The starting design is a 92-residue minibinder directed at an immunoglobulin C1-set domain-containing protein from Cyprinoidei. All structures and binding effects here are model predictions, and experiments might show otherwise.

Target sequence: MARVKPRVKVMNPFCNETGVVQMTCLATGFYPRHINLTLFQDDQPVIEERITGGELLPNADGTYQMRKSVELTVKEKGTPTHLLTKQ

Starting binder sequence: GKVEVEMRLVEESGDYRLFEAEVESDDDLYAALNFFLYPGSKSATFFFAYDPDVEDLSRLSRLLRKVREAFRDYPVEEAFRRAKELIKEFFQ

Modelled complex:
């Protein structure tokens, strides 16, 4: 089977006023079965203890998928998250 | 090889904006950018799907910091332009 690049999608993004963020990233339809799917909050890697998933799973068409889910709290230095409003 | 980057706004709500960047090269990389907005955004969550041979996380962290700062400091159209150039340079 020829090389096929992944499609990457963020699924079910959720963010509340206290800065809790939940989401799932799906990389799918790729071949061969090797991929890195890396998560960052701002410019820092998310520690593996906060990540669920990461299993490589086959699709019916012979390509592969991987999904990772995360729950994070977004902060600005000592500022409540509902005050992280200016750009 | 040549690197081309396409970037677009995928989804927008009162709490976040979701951007997607697609990199075309010999090694495919996909980036999904989440900007957490309430109101305004200073934070981002990134997902990168990339070839296992791509370099260390420190270099990637520095790229993502600059991308986040572009969206913090500039209007969306200018931030897109700046982010695309940063990503292209990363894969050179």
């Amino acid at each position: 089977m020829a090389r096929v690049k992944p499609r990457v999608k963020v699924m079910n993004p959720f963010c509340n006023e206290t800065g809790v963020v939940q989401m799932t990233c799906l990389a799918t339809g790729f071949y061969p079965r090797h991929i890195n799917l890396t998560l960052f909050q701002d410019d820092q890697p998310v520690i593996e203890e906060r990540i669920t998933g990461g299993e490589l799973l086959p699709n019916a068409d012979g390509t592969y998928q991987m999904r990772k889910s995360v729950e994070l709290t977004v902060k600005e230095k000592g500022t409540p998250t509902h005050l992280l409003t200016k750009q | 090889g040549k690197v081309e980057v396409e970037m677009r706004l995928v989804e927008e709500s009162g709490d976040y904006r979701l951007f997607e960047a697609e990199v075309e090269s010999d090694d495919d990389l996909y980036a999904a950018l989440n900007f957490f907005l309430y109101p305004g955004s200073k934070s981002a969550t990134f997902f990168f799907a990339y070839d296992p041979d791509v370099e260390d996380l420190s270099r990637l962290s520095r790229l993502l910091r600059k991308v986040r700062e572009a969206f913090r400091d500039y209007p969306v159209e200018e931030a897109f332009r700046r982010a695309k150039e940063l990503i292209k340079e990363f894969f050179q």

The binder's fourth strand lies alongside target residues N36 to D42, pairing with them through backbone hydrogen bonds. From this strand, F47 reaches a hydrophobic patch formed by target V10, M23, C25 and L39. The neighbouring binder strands place Y16 on target P13, F36 on target C15 and V21, and two glutamates beside target K5. The binder's first helix covers target F40 with L60 and L64, while its R68 forms salt bridges with target D42 and D43.

## Trial 1

The F47L+L64W variant is predicted to be less able to bind the target than the starting design. L47 still touches target V10 and M23 but no longer reaches C25 or L39, and W64 rests on target F40 as the leucine did. The pose shifts, and binder T45 and Y50 lose hydrogen bonds to target Q41 and T38. Leucine may underfill the hydrophobic patch, although the tryptophan could also be responsible.

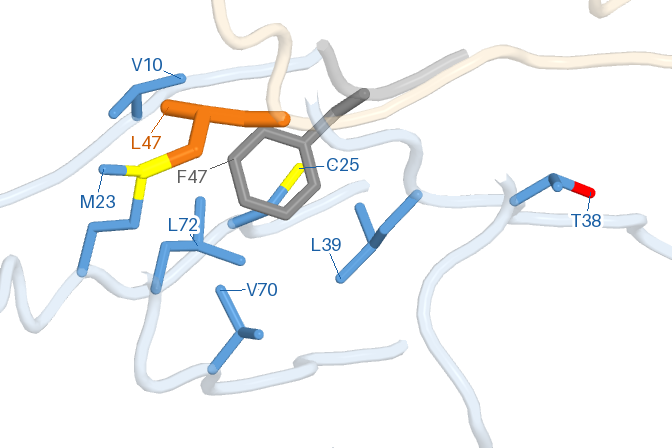
F47L near target V10, M23, C25 and L39, with the old side chain gray, the new one orange and target residues blue. These views use one predicted model apiece and draw its polar contacts as dashes; the text counts only contacts that most of the models share.

## Trial 2

Introducing F36L+D51F+D53G is expected to raise binding. L36 sits on target P13 and M23 rather than C15 and V21. F51 trades a salt bridge with target R3 for packing against R3 and P32, and position 53 makes no steady contact before or after.

In the shifted pose, binder Y16 gains target F14, and binder Y38 hydrogen-bonds to the backbone of target P13. These gains may outweigh the loss of the hydrogen bonds from binder T45 and Y50 and of binder F46's packing on target F40. No single substitution can be credited, and all three are carried forward.

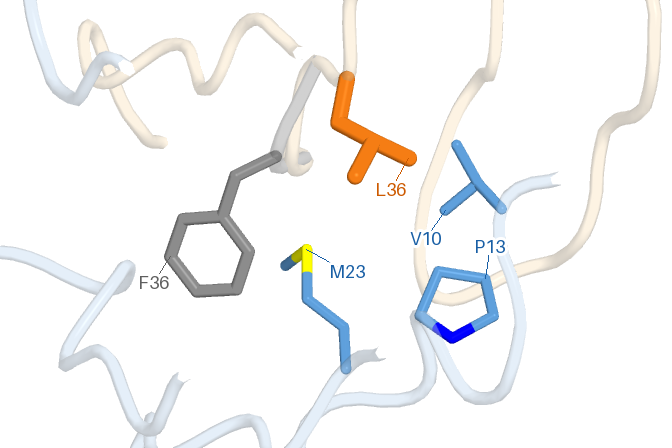
F36L near target V10, P13 and M23, with the old binder laid onto the new pose.

## Trial 3

In the model, Y16L seems to hurt binding severely. The tyrosine lies against target P13 and F14, whereas leucine only grazes P13. The pose shifts and binder Y38 loses its hydrogen bond to target P13; new contacts from binder Y30 and L57 to target P6 and P45 do not compensate. A flat aromatic ring probably suits the proline and phenylalanine rings better than a branched chain does.

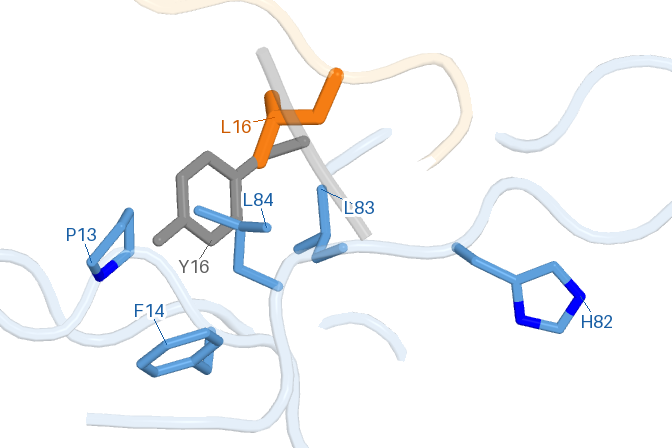
Y16L beside target P13 and F14.

## Trial 4

The F47Y+F51L+P52H variant is predicted to bind less tightly than the best design so far. Y47 leaves target M23, C25 and L39 and instead packs on and pairs with target F40, suggesting that the strand has slipped. L51 gives up target R3 and P32 for a backbone hydrogen bond to N36, and H52 only brushes R3. A hydroxyl is costly to bury in a nonpolar patch, which may explain the move at position 47.

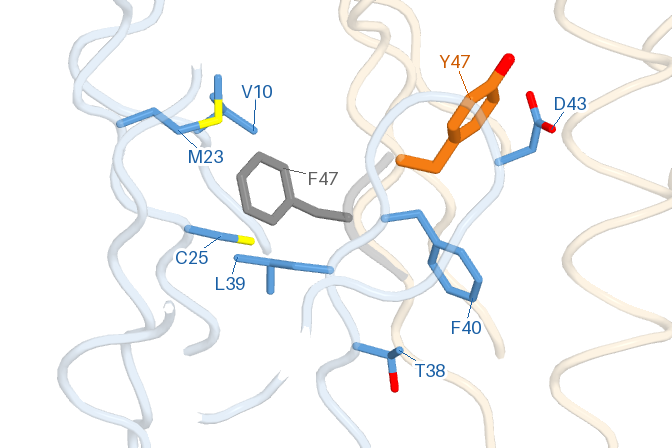
F47Y with target M23, C25, L39 and F40.

## Trial 5

Predicted affinity for F46W+L60F is essentially unaltered. W46 loses the backbone hydrogen bond to target F40 but packs against target M23, Q41 and L72. F60 covers target F40 as the leucine did, and binder Y50 picks up target I35. The gains and losses appear to cancel, and the pair is not kept.

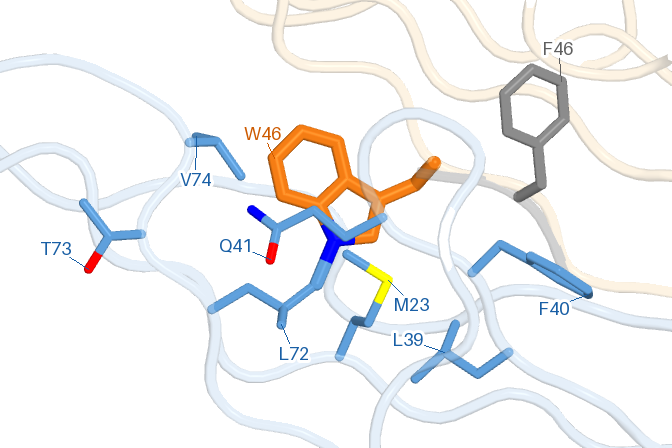
F46W among target M23, F40, Q41 and L72.

## Trial 6

The Y16L+S43R variant is modelled as less able to bind the target. R43 forms a salt bridge with target D42, which the serine scarcely touched. However, L16 makes only glancing contact with target P13 and F14, and binder L36 and Y38 both lose their hold on P13. The decline is smaller than for Y16L alone, so the arginine may offset part of the cost.

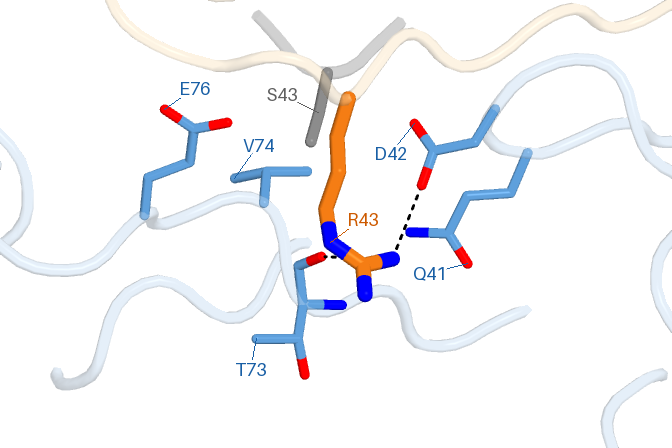
S43R near target D42 and V74.

## Trial 7

Introducing Y16R is predicted to lower binding. Arginine keeps contact with target P13 but not F14. The pose shifts, binder L36 and Y38 again part from target P13, and Y38 also leaves target V74. A long, flexible, charged side chain seems a poor replacement for the ring, which may help hold this whole side of the interface in place.

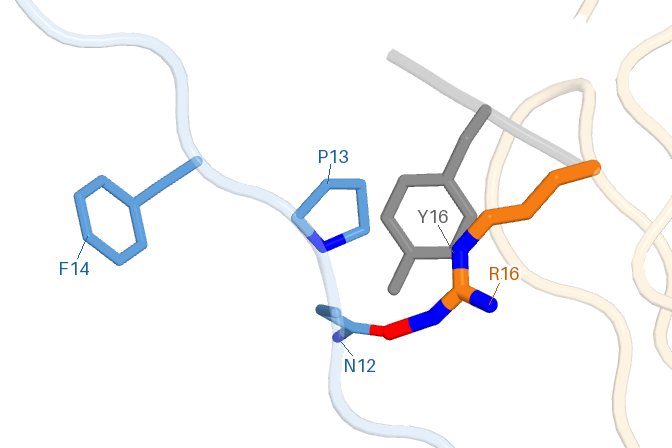
Y16R beside target N12, P13 and F14.

## Trial 8

F46Y+F47T+S61N appears to weaken predicted binding. Y46 keeps its backbone hydrogen bond to target F40 and adds packing on F40 and D42. T47 touches the same target residues as before, M23, C25 and L39, but with a much smaller, partly polar side chain. N61 loses the serine's hydrogen bond to the backbone of target D43, and binder Y16 and Y38 lose contacts with target F14 and P13, respectively. Poorer filling of the patch is one plausible cause among several.

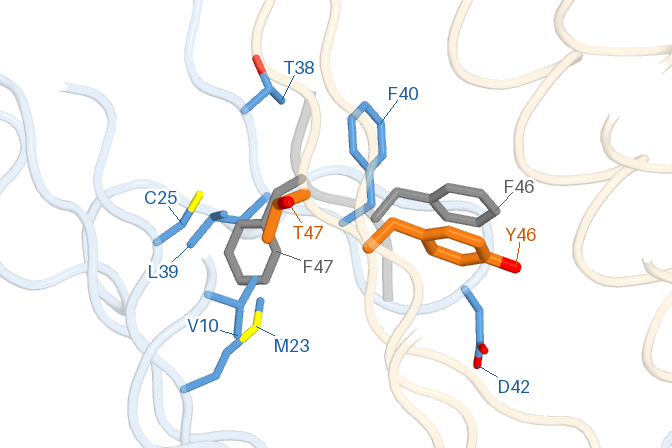
F47T and F46Y with target M23, C25, L39, F40 and D42.

## Trial 9

The Y50D+P52R+G53D variant is expected to bind less tightly than the best design so far, and it adopts a different pose. Y50 had paired with and packed on target N36; D50 instead forms a salt bridge with target R7 and touches K9. R52 packs on target R7, and D53 makes a backbone hydrogen bond with target P6. The added charges find partners, but apparently at the expense of the original strand pairing.

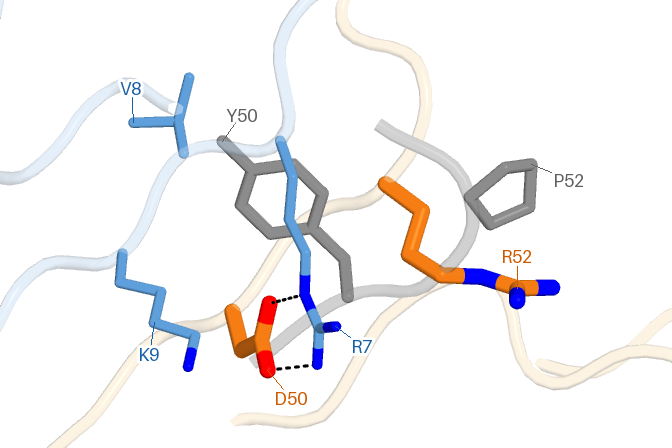
Y50D and P52R near target R7, V8 and K9, with the old binder laid onto the new pose.

## Trial 10

Predicted affinity for S61A is about the same. Alanine cannot make the serine's hydrogen bond to the backbone of target D43, but it packs on target F40 and D43. Binder F48 and L57 gain contacts with target L37 and F40, while binder L64 leaves target D43. The hydrogen bond therefore seems dispensable, though with no advantage to the change, S61 stays.

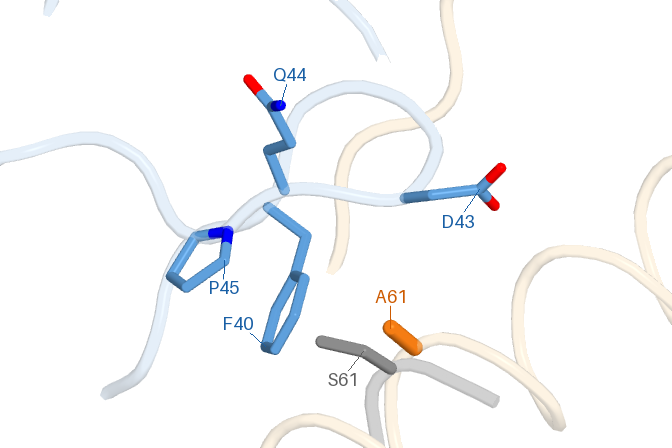
S61A near target F40, D43, Q44 and P45.

## Trial 11

The L36F+Y38Q+L57Y variant is predicted to be far less able to bind the target. F36 moves from target P13 to V21 while keeping M23. Q38 retains target V74 but loses C15 and the hydrogen bond to P13. Y57 adds hydrogen bonds to target N36 and T38, yet the pose shifts and binder Y16 leaves target F14. The loosened grip around target P13 and F14 is a likely contributor, although no substitution is tested alone.

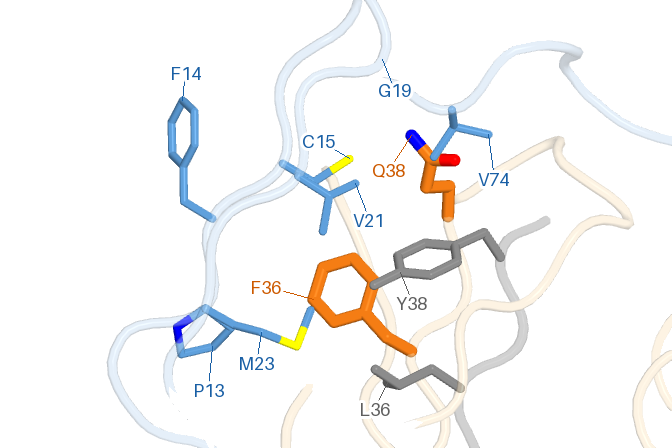
Y38Q and L36F with target P13, C15, V21, M23 and V74.

## Trial 12

Introducing Y38F+S43K+G53D is expected to lower binding. Without the hydroxyl, F38 cannot hydrogen-bond to the backbone of target P13; it keeps target V74 and exchanges C15 for V21. Binder Y16 also loses target F14. K43 gains a salt bridge with target E76, and D53, like the glycine, has no lasting contact. The result is consistent with a useful role for the Y38 hydroxyl but does not isolate it.

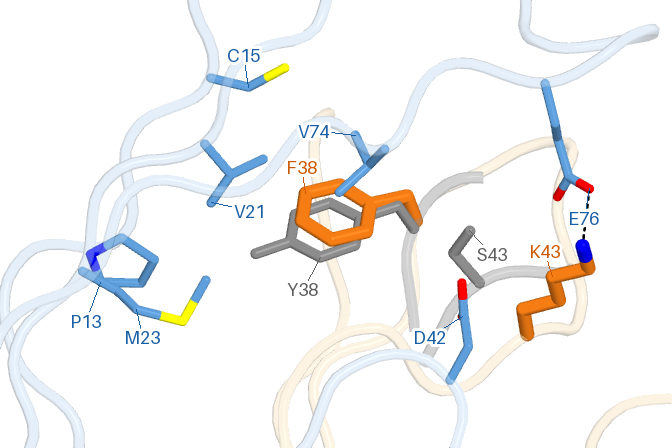
Y38F and S43K with target P13, V21, V74 and E76.

## Trial 13

F51V seems not to matter for predicted binding. The phenylalanine packs on target R3 and P32, while valine makes no steady contact with the target. The ring thus appears to contribute little at this stage, which cautions against attributing the gain in trial 2 to its packing. F51 is retained.

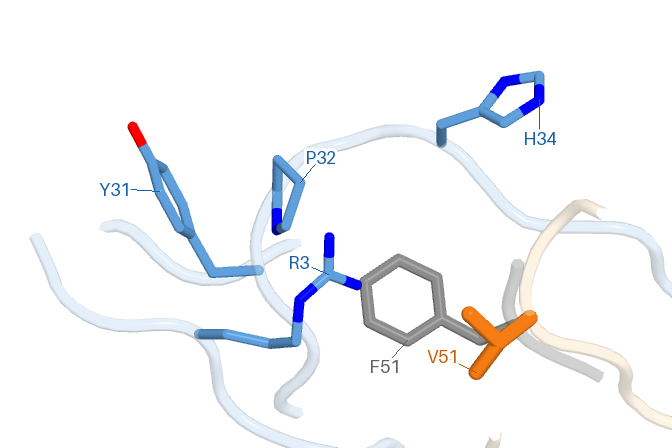
F51V near target R3, Y31, P32 and H34.

## Trial 14

The D15E+F51Y variant is predicted to bind about as tightly as the best design so far. E15 stays at the margin, just brushing target C15. Y51 exchanges target R3 and P32 for P6 and H34 and hydrogen-bonds to the backbone of target V4, while binder A32 loses target V8. Position 51 again looks tolerant, and neither substitution is kept.

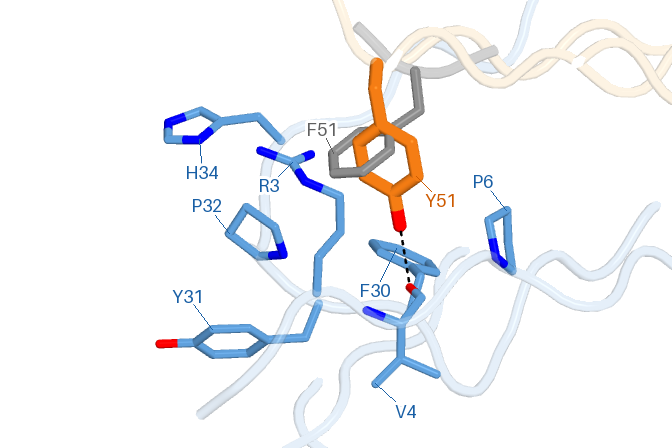
F51Y with target R3, V4, P6, P32 and H34.

## Trial 15

Predicted affinity for Y38S+T45R+F47Y is severely compromised. S38 loses every contact the tyrosine made. R45 turns from the nonpolar target residues M23 and L72 to form a salt bridge with D42 and a hydrogen bond to the backbone of T79. Y47 leaves target M23 and C25 for F40, keeping only L39. The pose shifts, and binder Y16 and L36 both leave target P13. The new polar contacts probably cannot repay so much lost hydrophobic packing.

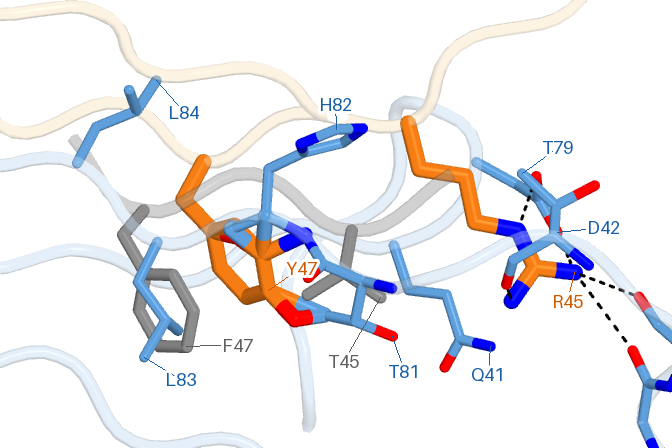
T45R and F47Y with target Q41, D42 and T79.

## Trial 16

The T45V+F48V variant is modelled as better able to bind the target. V45 makes a backbone hydrogen bond with target F40, where the threonine packed on M23 and L72. V48 packs on target V8, where the phenylalanine paired with T38, and binder L57 gains target P45. These contacts do not clearly explain the gain. Valine favors strand geometry and is less polar than threonine, so it may suit this strand better. Both substitutions are carried forward.

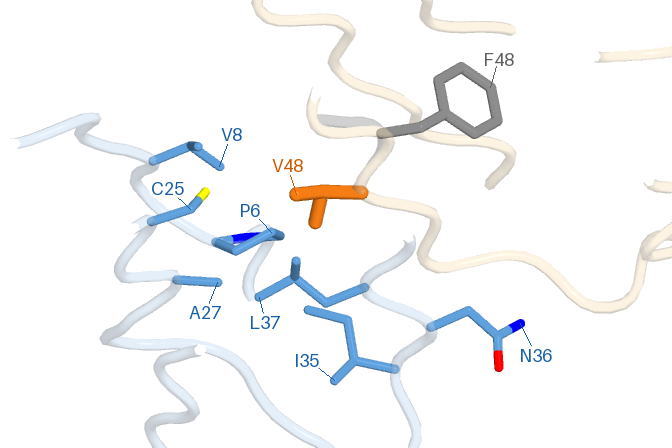
F48V near target V8, C25, I35 and L37.

## Trial 17

Introducing Y50I is predicted to raise binding further. In the best design so far, Y50 packs on target P6 and hydrogen-bonds to the backbone of target Y31. Isoleucine gives up both and restores the backbone hydrogen bond with target N36, on which binder V54 now packs. A β-branched residue plausibly steadies this end of the paired strand, and I50 is kept.

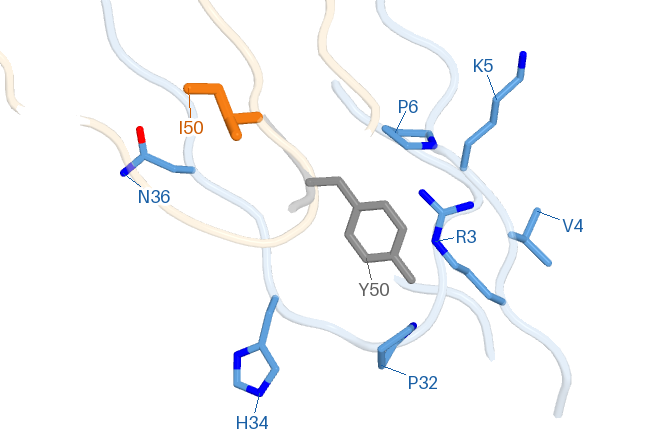
Y50I with target P6, P32, H34 and N36.

## Trial 18

In the model, Y16I+S41P seems to hurt binding. I16 holds target F14 but loses P13. Proline removes the hydrogen bond from binder S41 to the backbone of target V74 and makes no steady contact of its own. Binder E11 and S13 come to touch target F14 without making up the deficit. Either substitution could contribute, and the first fits the earlier results at position 16.

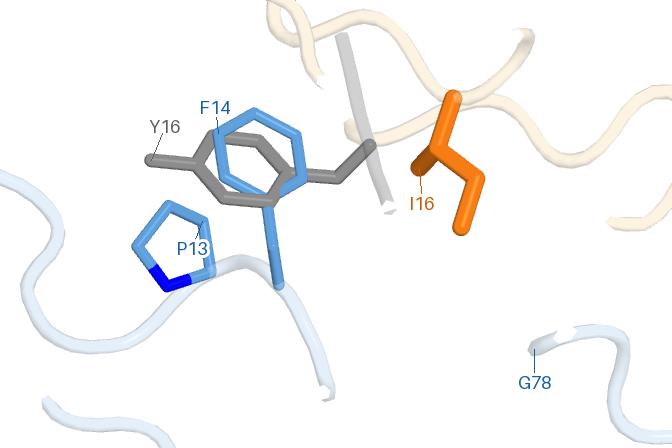
Y16I near target P13, F14 and G78.

## Trial 19

The V54Y variant is expected to bind about as tightly as the best design so far. Side-chain packing on target N36 gives way to a backbone hydrogen bond with the same residue, and binder F51 loses target H34. The larger side chain seems to add nothing in this loop, so V54 stays.

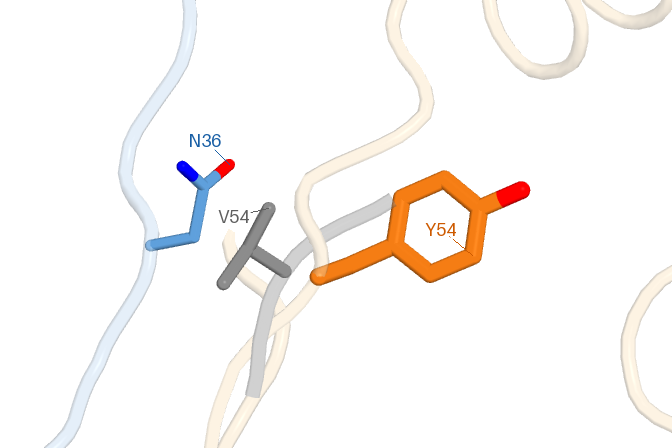
V54Y beside target N36.

## The final design

The best design overall comes from trial 17 and carries F36L+T45V+F48V+Y50I+D51F+D53G. It is predicted to bind far better than the starting design, and its interface is modelled with confidence.

Final binder sequence: GKVEVEMRLVEESGDYRLFEAEVESDDDLYAALNFLLYPGSKSAVFFVAIFPGVEDLSRLSRLLRKVREAFRDYPVEEAFRRAKELIKEFFQ

In this complex, binder A44, F46, V48 and I50 pair with target D42, F40, T38 and N36, respectively. Binder V45 sits on target M23 and L72, so the contacts seen for the two valines in trial 16 do not persist. Binder F51 lies among target R3 to P6 and several residues between F30 and I35.

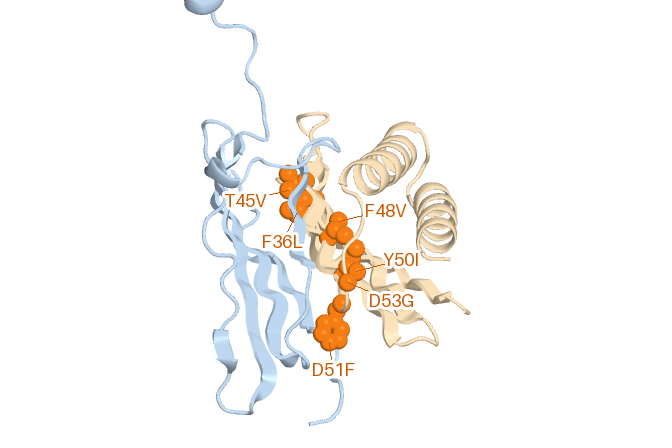
The final complex, with the target pale blue, the binder pale orange and side chains that differ from the start as orange spheres.

## What the target wants from a binder

The predictions favor an unbroken strand pairing along target N36 to D42, with β-branched nonpolar residues at binder positions 45, 48 and 50, of which only I50 is tested alone. They also favor phenylalanine at binder position 47, filling the patch of target V10, M23, C25 and L39. Every variant with leucine, threonine or tyrosine there fares worse, though each has other substitutions too.

Around target P13 and F14, the clearest preference is for the ring of binder Y16. It is supported by binder L36 and by Y38, whose hydroxyl reaches the target backbone. The binder helix keeps nonpolar side chains over target F40 and an arginine beside target D42 and D43, while binder positions 51, 54 and 61 tolerate some change.

The main things to avoid are replacing Y16 with an aliphatic or charged residue, stripping the ring or hydroxyl from Y38, and placing small or polar groups in the hydrophobic patch. New salt bridges do not rescue predicted binding in any variant that also gives up this packing or the strand pairing.